A tryptophan on a loop is the most distinctive residue of this site, which is otherwise largely helical and rich in acidic and amide side chains. The target was a DMP19 family protein from Flavobacteriaceae, possibly a single domain of it, and the binder was a helical minibinder of 82 residues.

Target: METVLEMDREDLIVTEIDTYLNEISNYGQEIEKLNSSQRVLLIIENLQREINNGGFKQFYWNSSGDYAMETVDTLKQIGATITAGVVKKANDQFPDGLVPEDRDKRGEVLNLIGEKSSEYWNALDLKFYGPNKETGIWEIDDLPNLLIKFVKANKADFEK

Starting binder: MIRPEDARFLARYRRIIAHYGGRRVLPILAEVIERLPPEDREFYREILAELREIAARGSSPAGTRRVLELYRRALARLEAAQ

Predicted starting complex, target first:
């Protein structure tokens, strides 16, 4: 009971911070305005948002893709090593595993590799949407819980 | 009553779809809902219908607030069902 209620309130805190950070950073387009801890939260929240709505293809197509390479290290920073591995596999569909930061260049590559990579990305997307149907086990980290811990460990960086 | 694996999914559901337009997750939620006991099924169907409407409208602060309210209702129901 108490643990679930605490988690519910804590989820609201992360969501409110995410909303604020997106407002002040123009939805990640101006992330230089954020301190390092705020950047971690925004990057990982944007990852989840894009995948849950349109998969890795949407993630790369939108501004979140500008930080796709940094996203792997950011996930490792909060202890999300399983998820970091999944994002690395998704990034590796790009030539040499290098996701262009420039939106137009990234879009050109997506147009060239898109059909085959879409099948690979669709399989990775499923890991975010639910547990493996055969095992009942989630194949990504519990990102919301890890972000709550991260915010608590870095409270000063999220105070206004 | 609610199977343990479905309860775990529903508890984690709020974490997955807290972000606007969780379009890719909603069909999976629908599958879980149809496996629930009849009383729980009707409750979560109403939640799902609203989530689909919010997702169709796209991201907005009002949509986020409504999603969070729906999560609170869903969590309270899940705790009562245990």
């Amino acid at each position: 009971m108490e643990t679930v209620l605490e988690m519910d309130r804590e989820d609201l805190i992360v969501t409110e911070i995410d909303t604020y950070l997106n407002e002040i950073s123009n939805y990640g387009q101006e992330i230089e305005k954020l301190n390092s801890s705020q950047r971690v939260l925004l990057i990982i929240e944007n990852l989840q948002r894009e995948i849950n709505n349109g998969g890795f293809k949407q993630f790369y197509w939108n501004s979140s893709g500008d930080y796709a390479m940094e996203t792997v290290d950011t996930l490792k920073q909060i202890g999300a090593t399983i998820t970091a591995g999944v994002v690395k596999k998704a990034n590796d569909q790009f030539p040499d595993g290098l996701v262009p930061e420039d939106r137009d260049k990234r879009g050109e590559v997506l147009n060239l590799i898109g059909e085959k990579s879409s099948e690979y990305w669709n399989a990775l997307d499923l890991k975010f949407y639910g547990p493996n149907k055969e095992t009942g086990i989630w194949e990504i980290d519990d990102l919301p819980n890890l972000l709550i811990k991260f915010v608590k460990a870095n409270k000063a960086d999220f105070e206004k | 009553m609610i199977r343990p694996e479905d309860a775990r999914f529903l508890a984690r559901y709020r974490r997955i779809i807290a972000h606007y337009g969780g379009r890719r997750v909603l069909p999976i939620l629908a599958e879980v809902i149809e496996r629930l006991p009849p009383e729980d099924r009707e409750f979560y169907r109403e939640i799902l219908a609203e989530l689909r409407e919010i997702a169709a409208r796209g991201s907005s602060p009002a949509g986020t607030r409504r999603v969070l309210e729906l999560y609170r209702r869903a969590l309270a129901r899940l705790e009562a069902a245990q």

All structures and binding effects here were computed, not measured. Each variant was compared with the parent sequence, the best design up to that point. Mutations are always in the binder, and target residues are marked as such.

## Variant 1: S59E

S59E gave a predicted gain and entered the parent sequence. Ser59, in a binder loop, had no lasting contact with the target, while glutamate just reached target Arg49 and Asn53. An acid near that arginine may be favorable, though such faint contacts explained little.

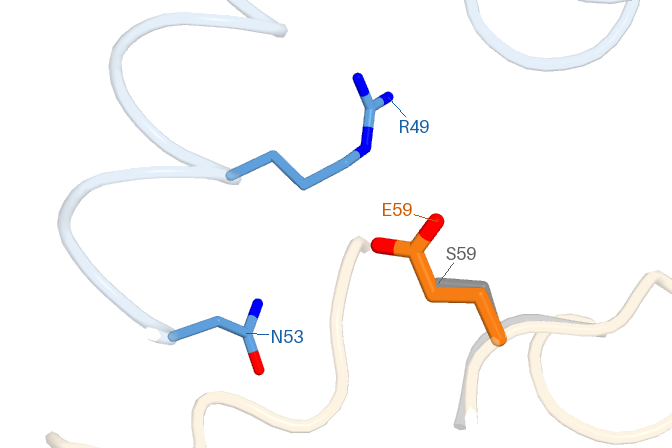
S59E beside target Arg49 and Asn53, with the old side chain gray, the new one orange and target residues blue. These views use one predicted model apiece and draw its polar contacts as dashes; the text counts only contacts that most of the models share.

## Variant 2: V25A

V25A reduced predicted binding and was dropped. Val25, in helix 2, had rested against target Asn52 and Tyr129. With alanine, the binder could not be placed reliably, perhaps because a methyl group filled too little of that space.

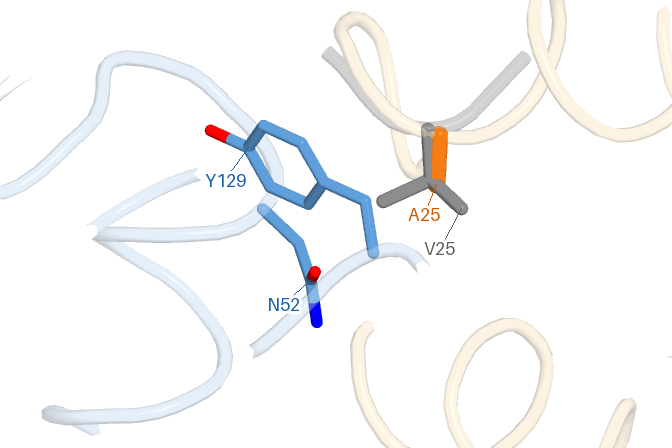
V25A with target Asn52 and Tyr129.

## Variant 3: T64A

With T64A, predicted binding was essentially unchanged, and threonine stayed. This helix 4 residue had only grazed target Thr15 and Thr19. Alanine made no persistent contact, and binder Ile16 came away from target Trp138, at no evident cost.

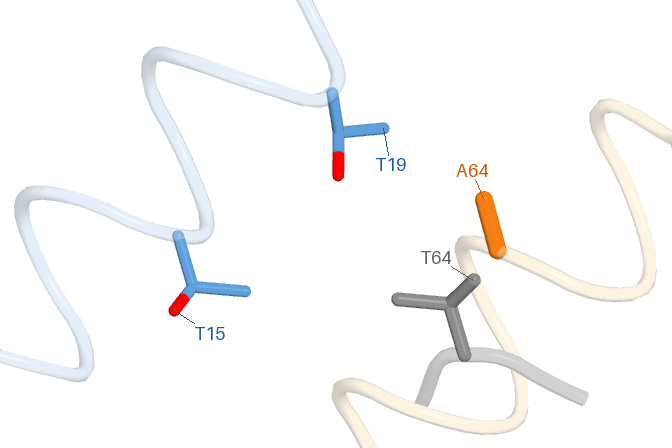
T64A with target Thr15 and Thr19.

## Variant 4: V25S

V25S brought a predicted loss and was discarded. Serine still touched target Tyr129 but no longer met target Asn52. Binder Arg12 also lost a hydrogen bond to the backbone of target Ile140. Like alanine, serine probably lacked the nonpolar bulk this spot needed.

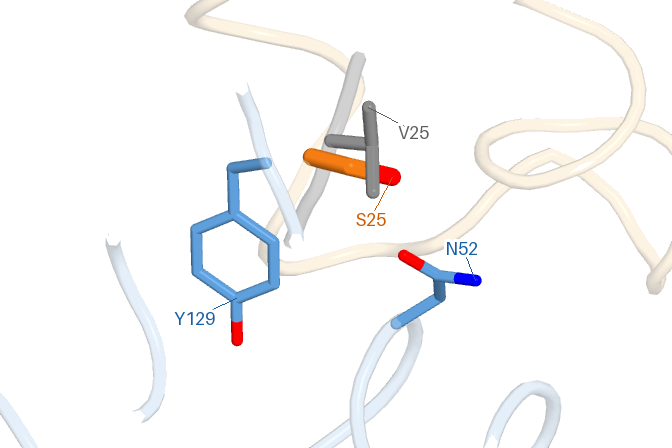
V25S with target Asn52 and Tyr129.

## Variant 5: L68F

Predicted binding was reduced by L68F, so leucine remained. Leu68, in helix 4, had lain against target Leu12 and Thr15. Phenylalanine met target Asp11 and Leu12 instead, the binder shifted, and its Tyr71 lost a hydrogen bond to target Asp11. The ring may have been too large for the original arrangement.

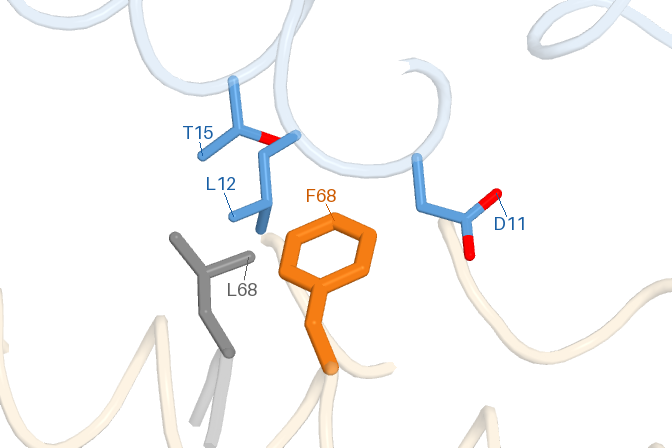
L68F with target Asp11, Leu12 and Thr15.

## Variant 6: R12K

R12K left predicted binding about the same and was not adopted. Arg12, in helix 1, had touched target Trp138 and Asp142 and hydrogen-bonded to the backbone of target Ile140 and Asp141. Lysine kept none of this, while binder Arg23 gained a hydrogen bond to target Gln58. The arginine's contacts seemed to matter less than their appearance suggested.

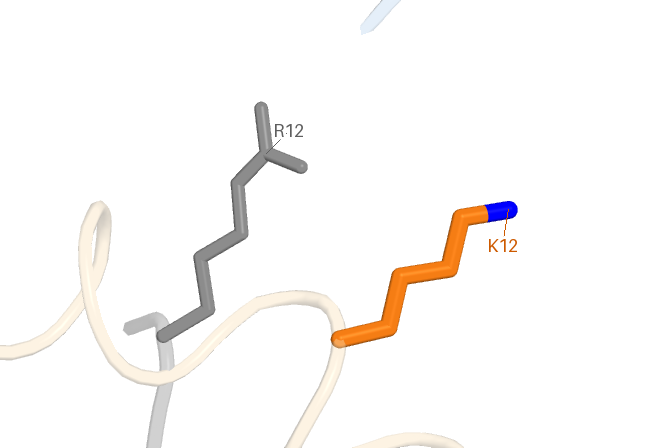
R12K, with the old binder laid onto the new pose and no target residue near enough to draw.

## Variant 7: R15L/Y20E/R23Y

R15L/Y20E/R23Y produced a predicted loss and was set aside. In helix 1, Arg15 had formed a salt bridge with target Asp142, and Tyr20 had hydrogen-bonded to target Glu45 while lying against target Gln48 and Arg49. Arg23, in helix 2, had made backbone hydrogen bonds with target Asn52 and Asn53. The variant had no dependable pose. Glu20 may have been repelled by target Glu45, but no mutation could be blamed individually.

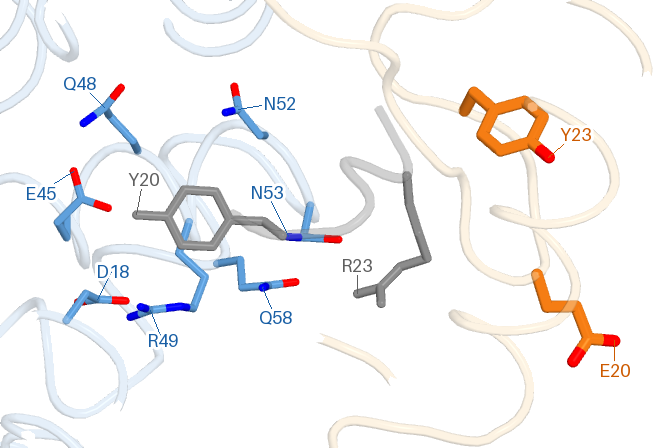
Y20E and R23Y laid onto the earlier pose, with target residues including Glu45, Arg49, Asn52 and Asn53.

## Variant 8: R15K

R15K made no real difference to predicted binding, and the parent sequence stood. Lysine preserved the contacts with target Asp11 and Pro144 but lost the salt bridge to target Asp142, suggesting that this ion pair was dispensable.

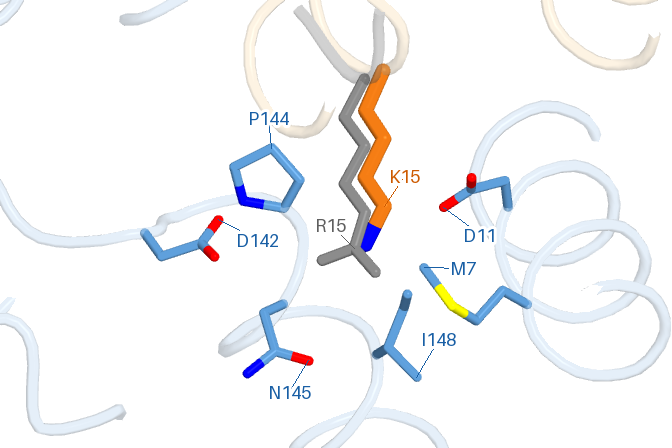
R15K with target residues including Asp11, Asp142 and Pro144.

## Variant 9: Y20D/R24T/R72K

Y20D/R24T/R72K caused a large predicted loss and was rejected. Arg24, in helix 2, had stretched along target Asn52, Asn53, Gly54 and Tyr129 to form a salt bridge with target Asp125. Threonine is too short for that, and Asp20 replaced the ring beside target Glu45 with a like charge. Arg72, in helix 4, had touched target Leu12. No reliable complex emerged, and the effects could not be separated.

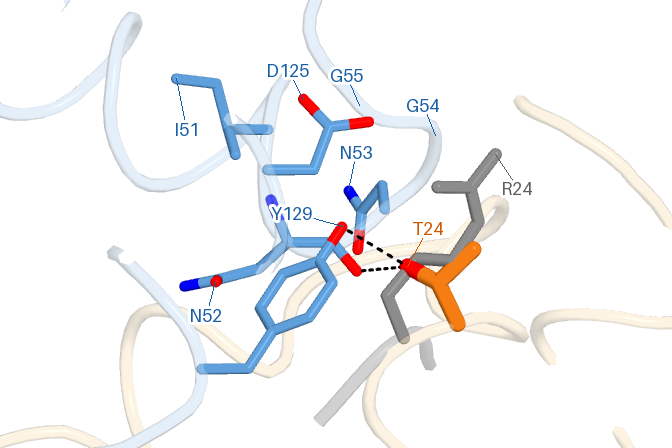
R24T with target residues including Asn52, Gly54, Asp125 and Tyr129.

## Variant 10: F9L

F9L improved predicted binding and was carried forward. Phe9, in helix 1, had only skimmed target Tyr129, Gly130, Pro131 and Trp138. Leucine settled against the proline and tryptophan, while binder Tyr13 gained contact with target Tyr129 and a hydrogen bond to its backbone. The smaller, more flexible side chain probably fitted this nonpolar patch better, although binder Ile16 lost touch with the tryptophan.

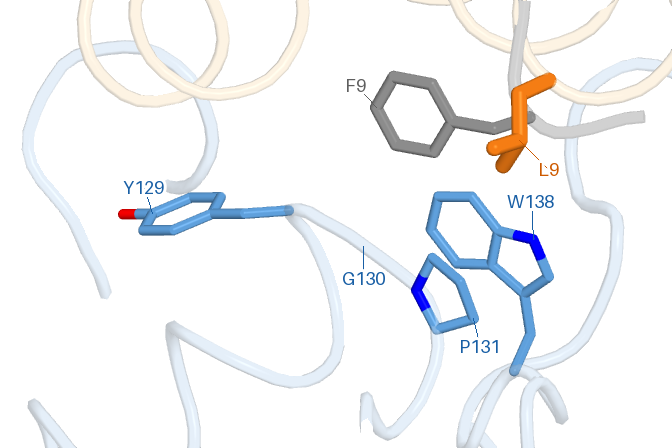
F9L with target Tyr129, Gly130, Pro131 and Trp138.

## Variant 11: L68I

L68I led to a predicted loss and was not kept. Leucine had been touching target Thr15, whereas isoleucine met target Leu12, and binder Tyr71 lost its hydrogen bonding to target Asp8. Together with L68F, this suggested that shape mattered here beyond hydrophobicity, with both replacements disturbing Tyr71 a helical turn away.

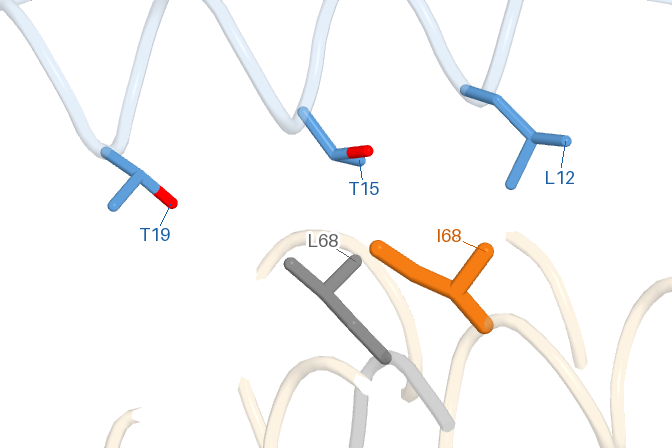
L68I with target Leu12, Thr15 and Thr19.

## Variant 12: I28S

Predicted binding was greatly reduced by I28S, and the parent sequence was retained. Ile28, in helix 2, had leaned on target Tyr129, but serine held no contact. The binder moved, separating Leu9 from target Pro131 and Arg15 from target Asp11. Nonpolar contact with the tyrosine apparently helped to position the whole binder.

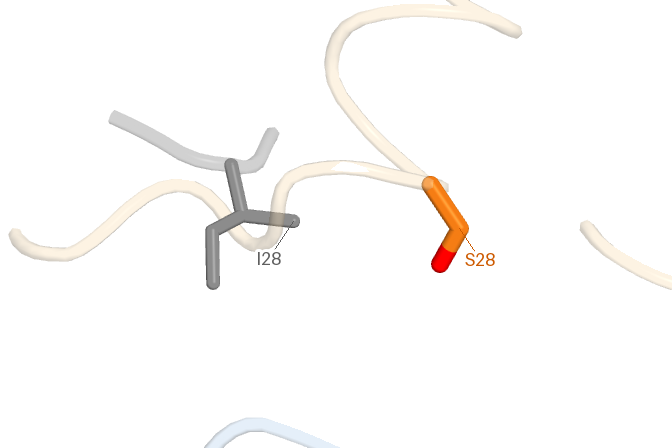
I28S, with the old binder laid onto the new pose and no target residue close enough to show.

## Variant 13: R24V

R24V gave a large predicted loss and was abandoned. Arginine had hydrogen-bonded to target Tyr129 and the backbone of target Gly54, besides pairing with target Asp125. Valine has neither the reach nor the polar groups to do so, and no trustworthy pose was found. As a lone mutation, it showed how heavily the modelled complex depended on Arg24.

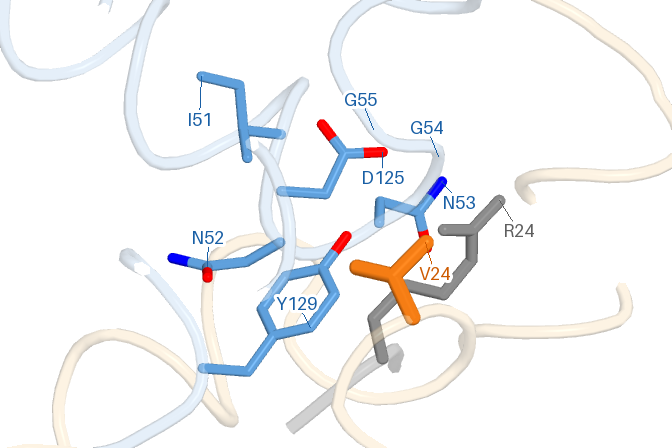
R24V with target residues including Asn52, Gly54, Asp125 and Tyr129.

## Variant 14: Y20D/R24D/E31V

Y20D/R24D/E31V sharply reduced predicted binding and went no further. Tyr20 had hydrogen-bonded to target Glu45 and Gln48, Arg24 had paired with target Asp125, and Glu31, in helix 2, had only brushed target Lys133. The binder's placement became uncertain. Both aspartates replaced partners of target acids, making repulsion plausible, though losing Arg24 might have been enough.

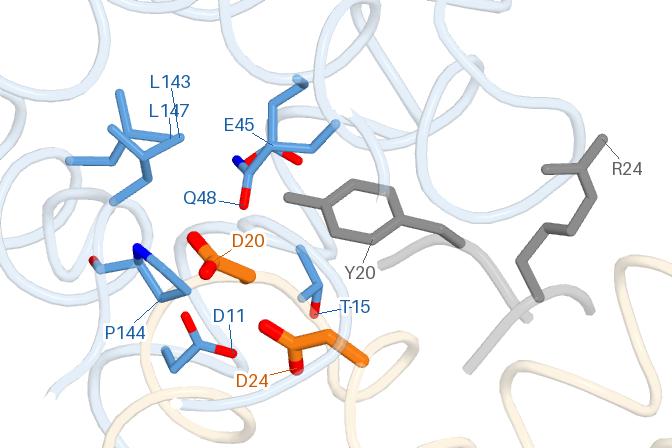
R24D and Y20D laid onto the earlier pose, with target residues including Glu45, Gln48 and Pro144.

## Variant 15: R14L/Y20F/I28P

R14L/Y20F/I28P gave a large predicted gain and became the parent sequence. In helix 1, Leu14 gave up arginine's salt bridge to target Asp8 and made no lasting contact. Phe20 lost tyrosine's hydrogen bonds but stayed against target Glu45 and Gln48 and reached target Pro144 and Leu147, a nonpolar surface suited to a ring without a hydroxyl. Pro28 maintained the contact with target Tyr129.

Elsewhere, binder Arg15 formed a salt bridge with target Asp11, and binder Ile16 returned to target Trp138. The seating of Phe20 was a plausible source of the gain, but none of these mutations was tested alone.

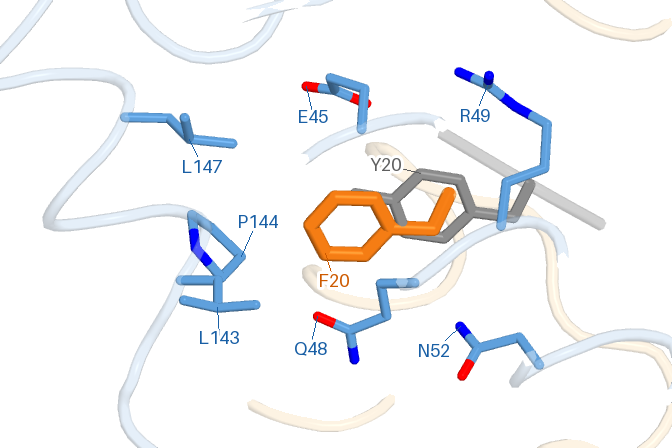
Y20F with target residues including Glu45, Gln48, Pro144 and Leu147.

## Variant 16: R15Q

After R15Q, predicted binding was about level, and arginine was kept. Glutamine exchanged the salt bridge with target Asp11 for hydrogen bonds to target Asp11 and Asn145, while still touching target Pro144. A long polar side chain seemed sufficient, even without a charge.

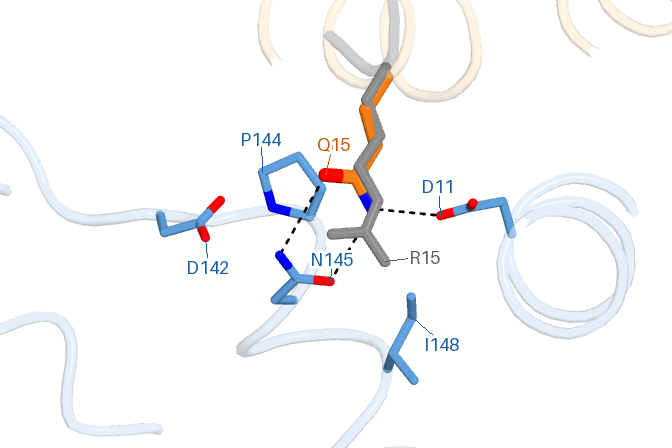
R15Q with target residues including Asp11, Pro144 and Asn145.

## Variant 17: V25H

V25H resulted in a predicted loss, so valine stayed. In this parent sequence, Val25 touched only target Asn52. Histidine kept that contact, added target Tyr129 and hydrogen-bonded to the backbone of target Phe128. These contacts did not explain the loss, though a larger polar ring may suit the space less well than compact, nonpolar valine.

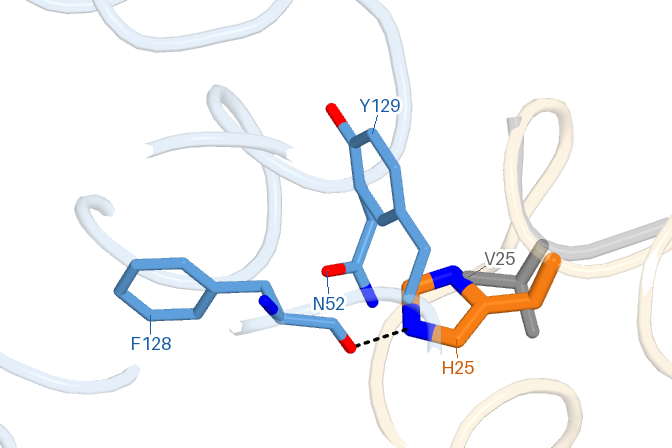
V25H with target Asn52, Phe128 and Tyr129.

## What the target wants from a binder

The best design was variant 15, carrying F9L/R14L/Y20F/I28P/S59E. It had a confidently modelled interface and a large predicted gain over the start.

Final binder: MIRPEDARLLARYLRIIAHFGGRRVLPPLAEVIERLPPEDREFYREILAELREIAARGESPAGTRRVLELYRRALARLEAAQ

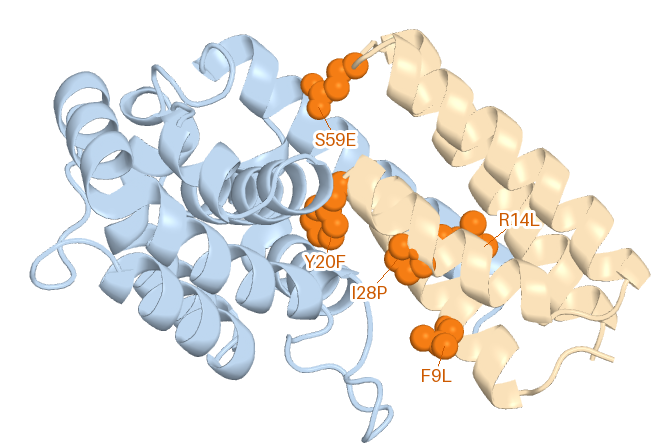
The final complex, with the target pale blue, the binder pale orange and side chains that differ from the start as orange spheres.

The predictions favored an interface built around Arg24, whose long, positive side chain reached target Asp125 and Tyr129, while the backbones of binder Gly21, Arg23 and Arg24 hydrogen-bonded to target Asn52. Around it they favored well-fitted nonpolar residues: valine at 25 against target Asn52, isoleucine or proline at 28 against target Tyr129, and leucine at 9 against target Pro131 and Trp138. The best design also placed an aromatic ring at 20 against target Pro144 and Leu147, and Glu59 in a salt bridge with target Arg49. Leucine was preferred at 68, although it had no steady contact in the final model.

Lysine was tolerated at 12, lysine or glutamine at 15, and alanine at 64. The predictions argued against replacing Arg24 with a short side chain, serine at 28, alanine, serine or histidine at 25, and phenylalanine or isoleucine at 68. Acids at 20 also looked unfavorable, though they were only tried alongside other mutations.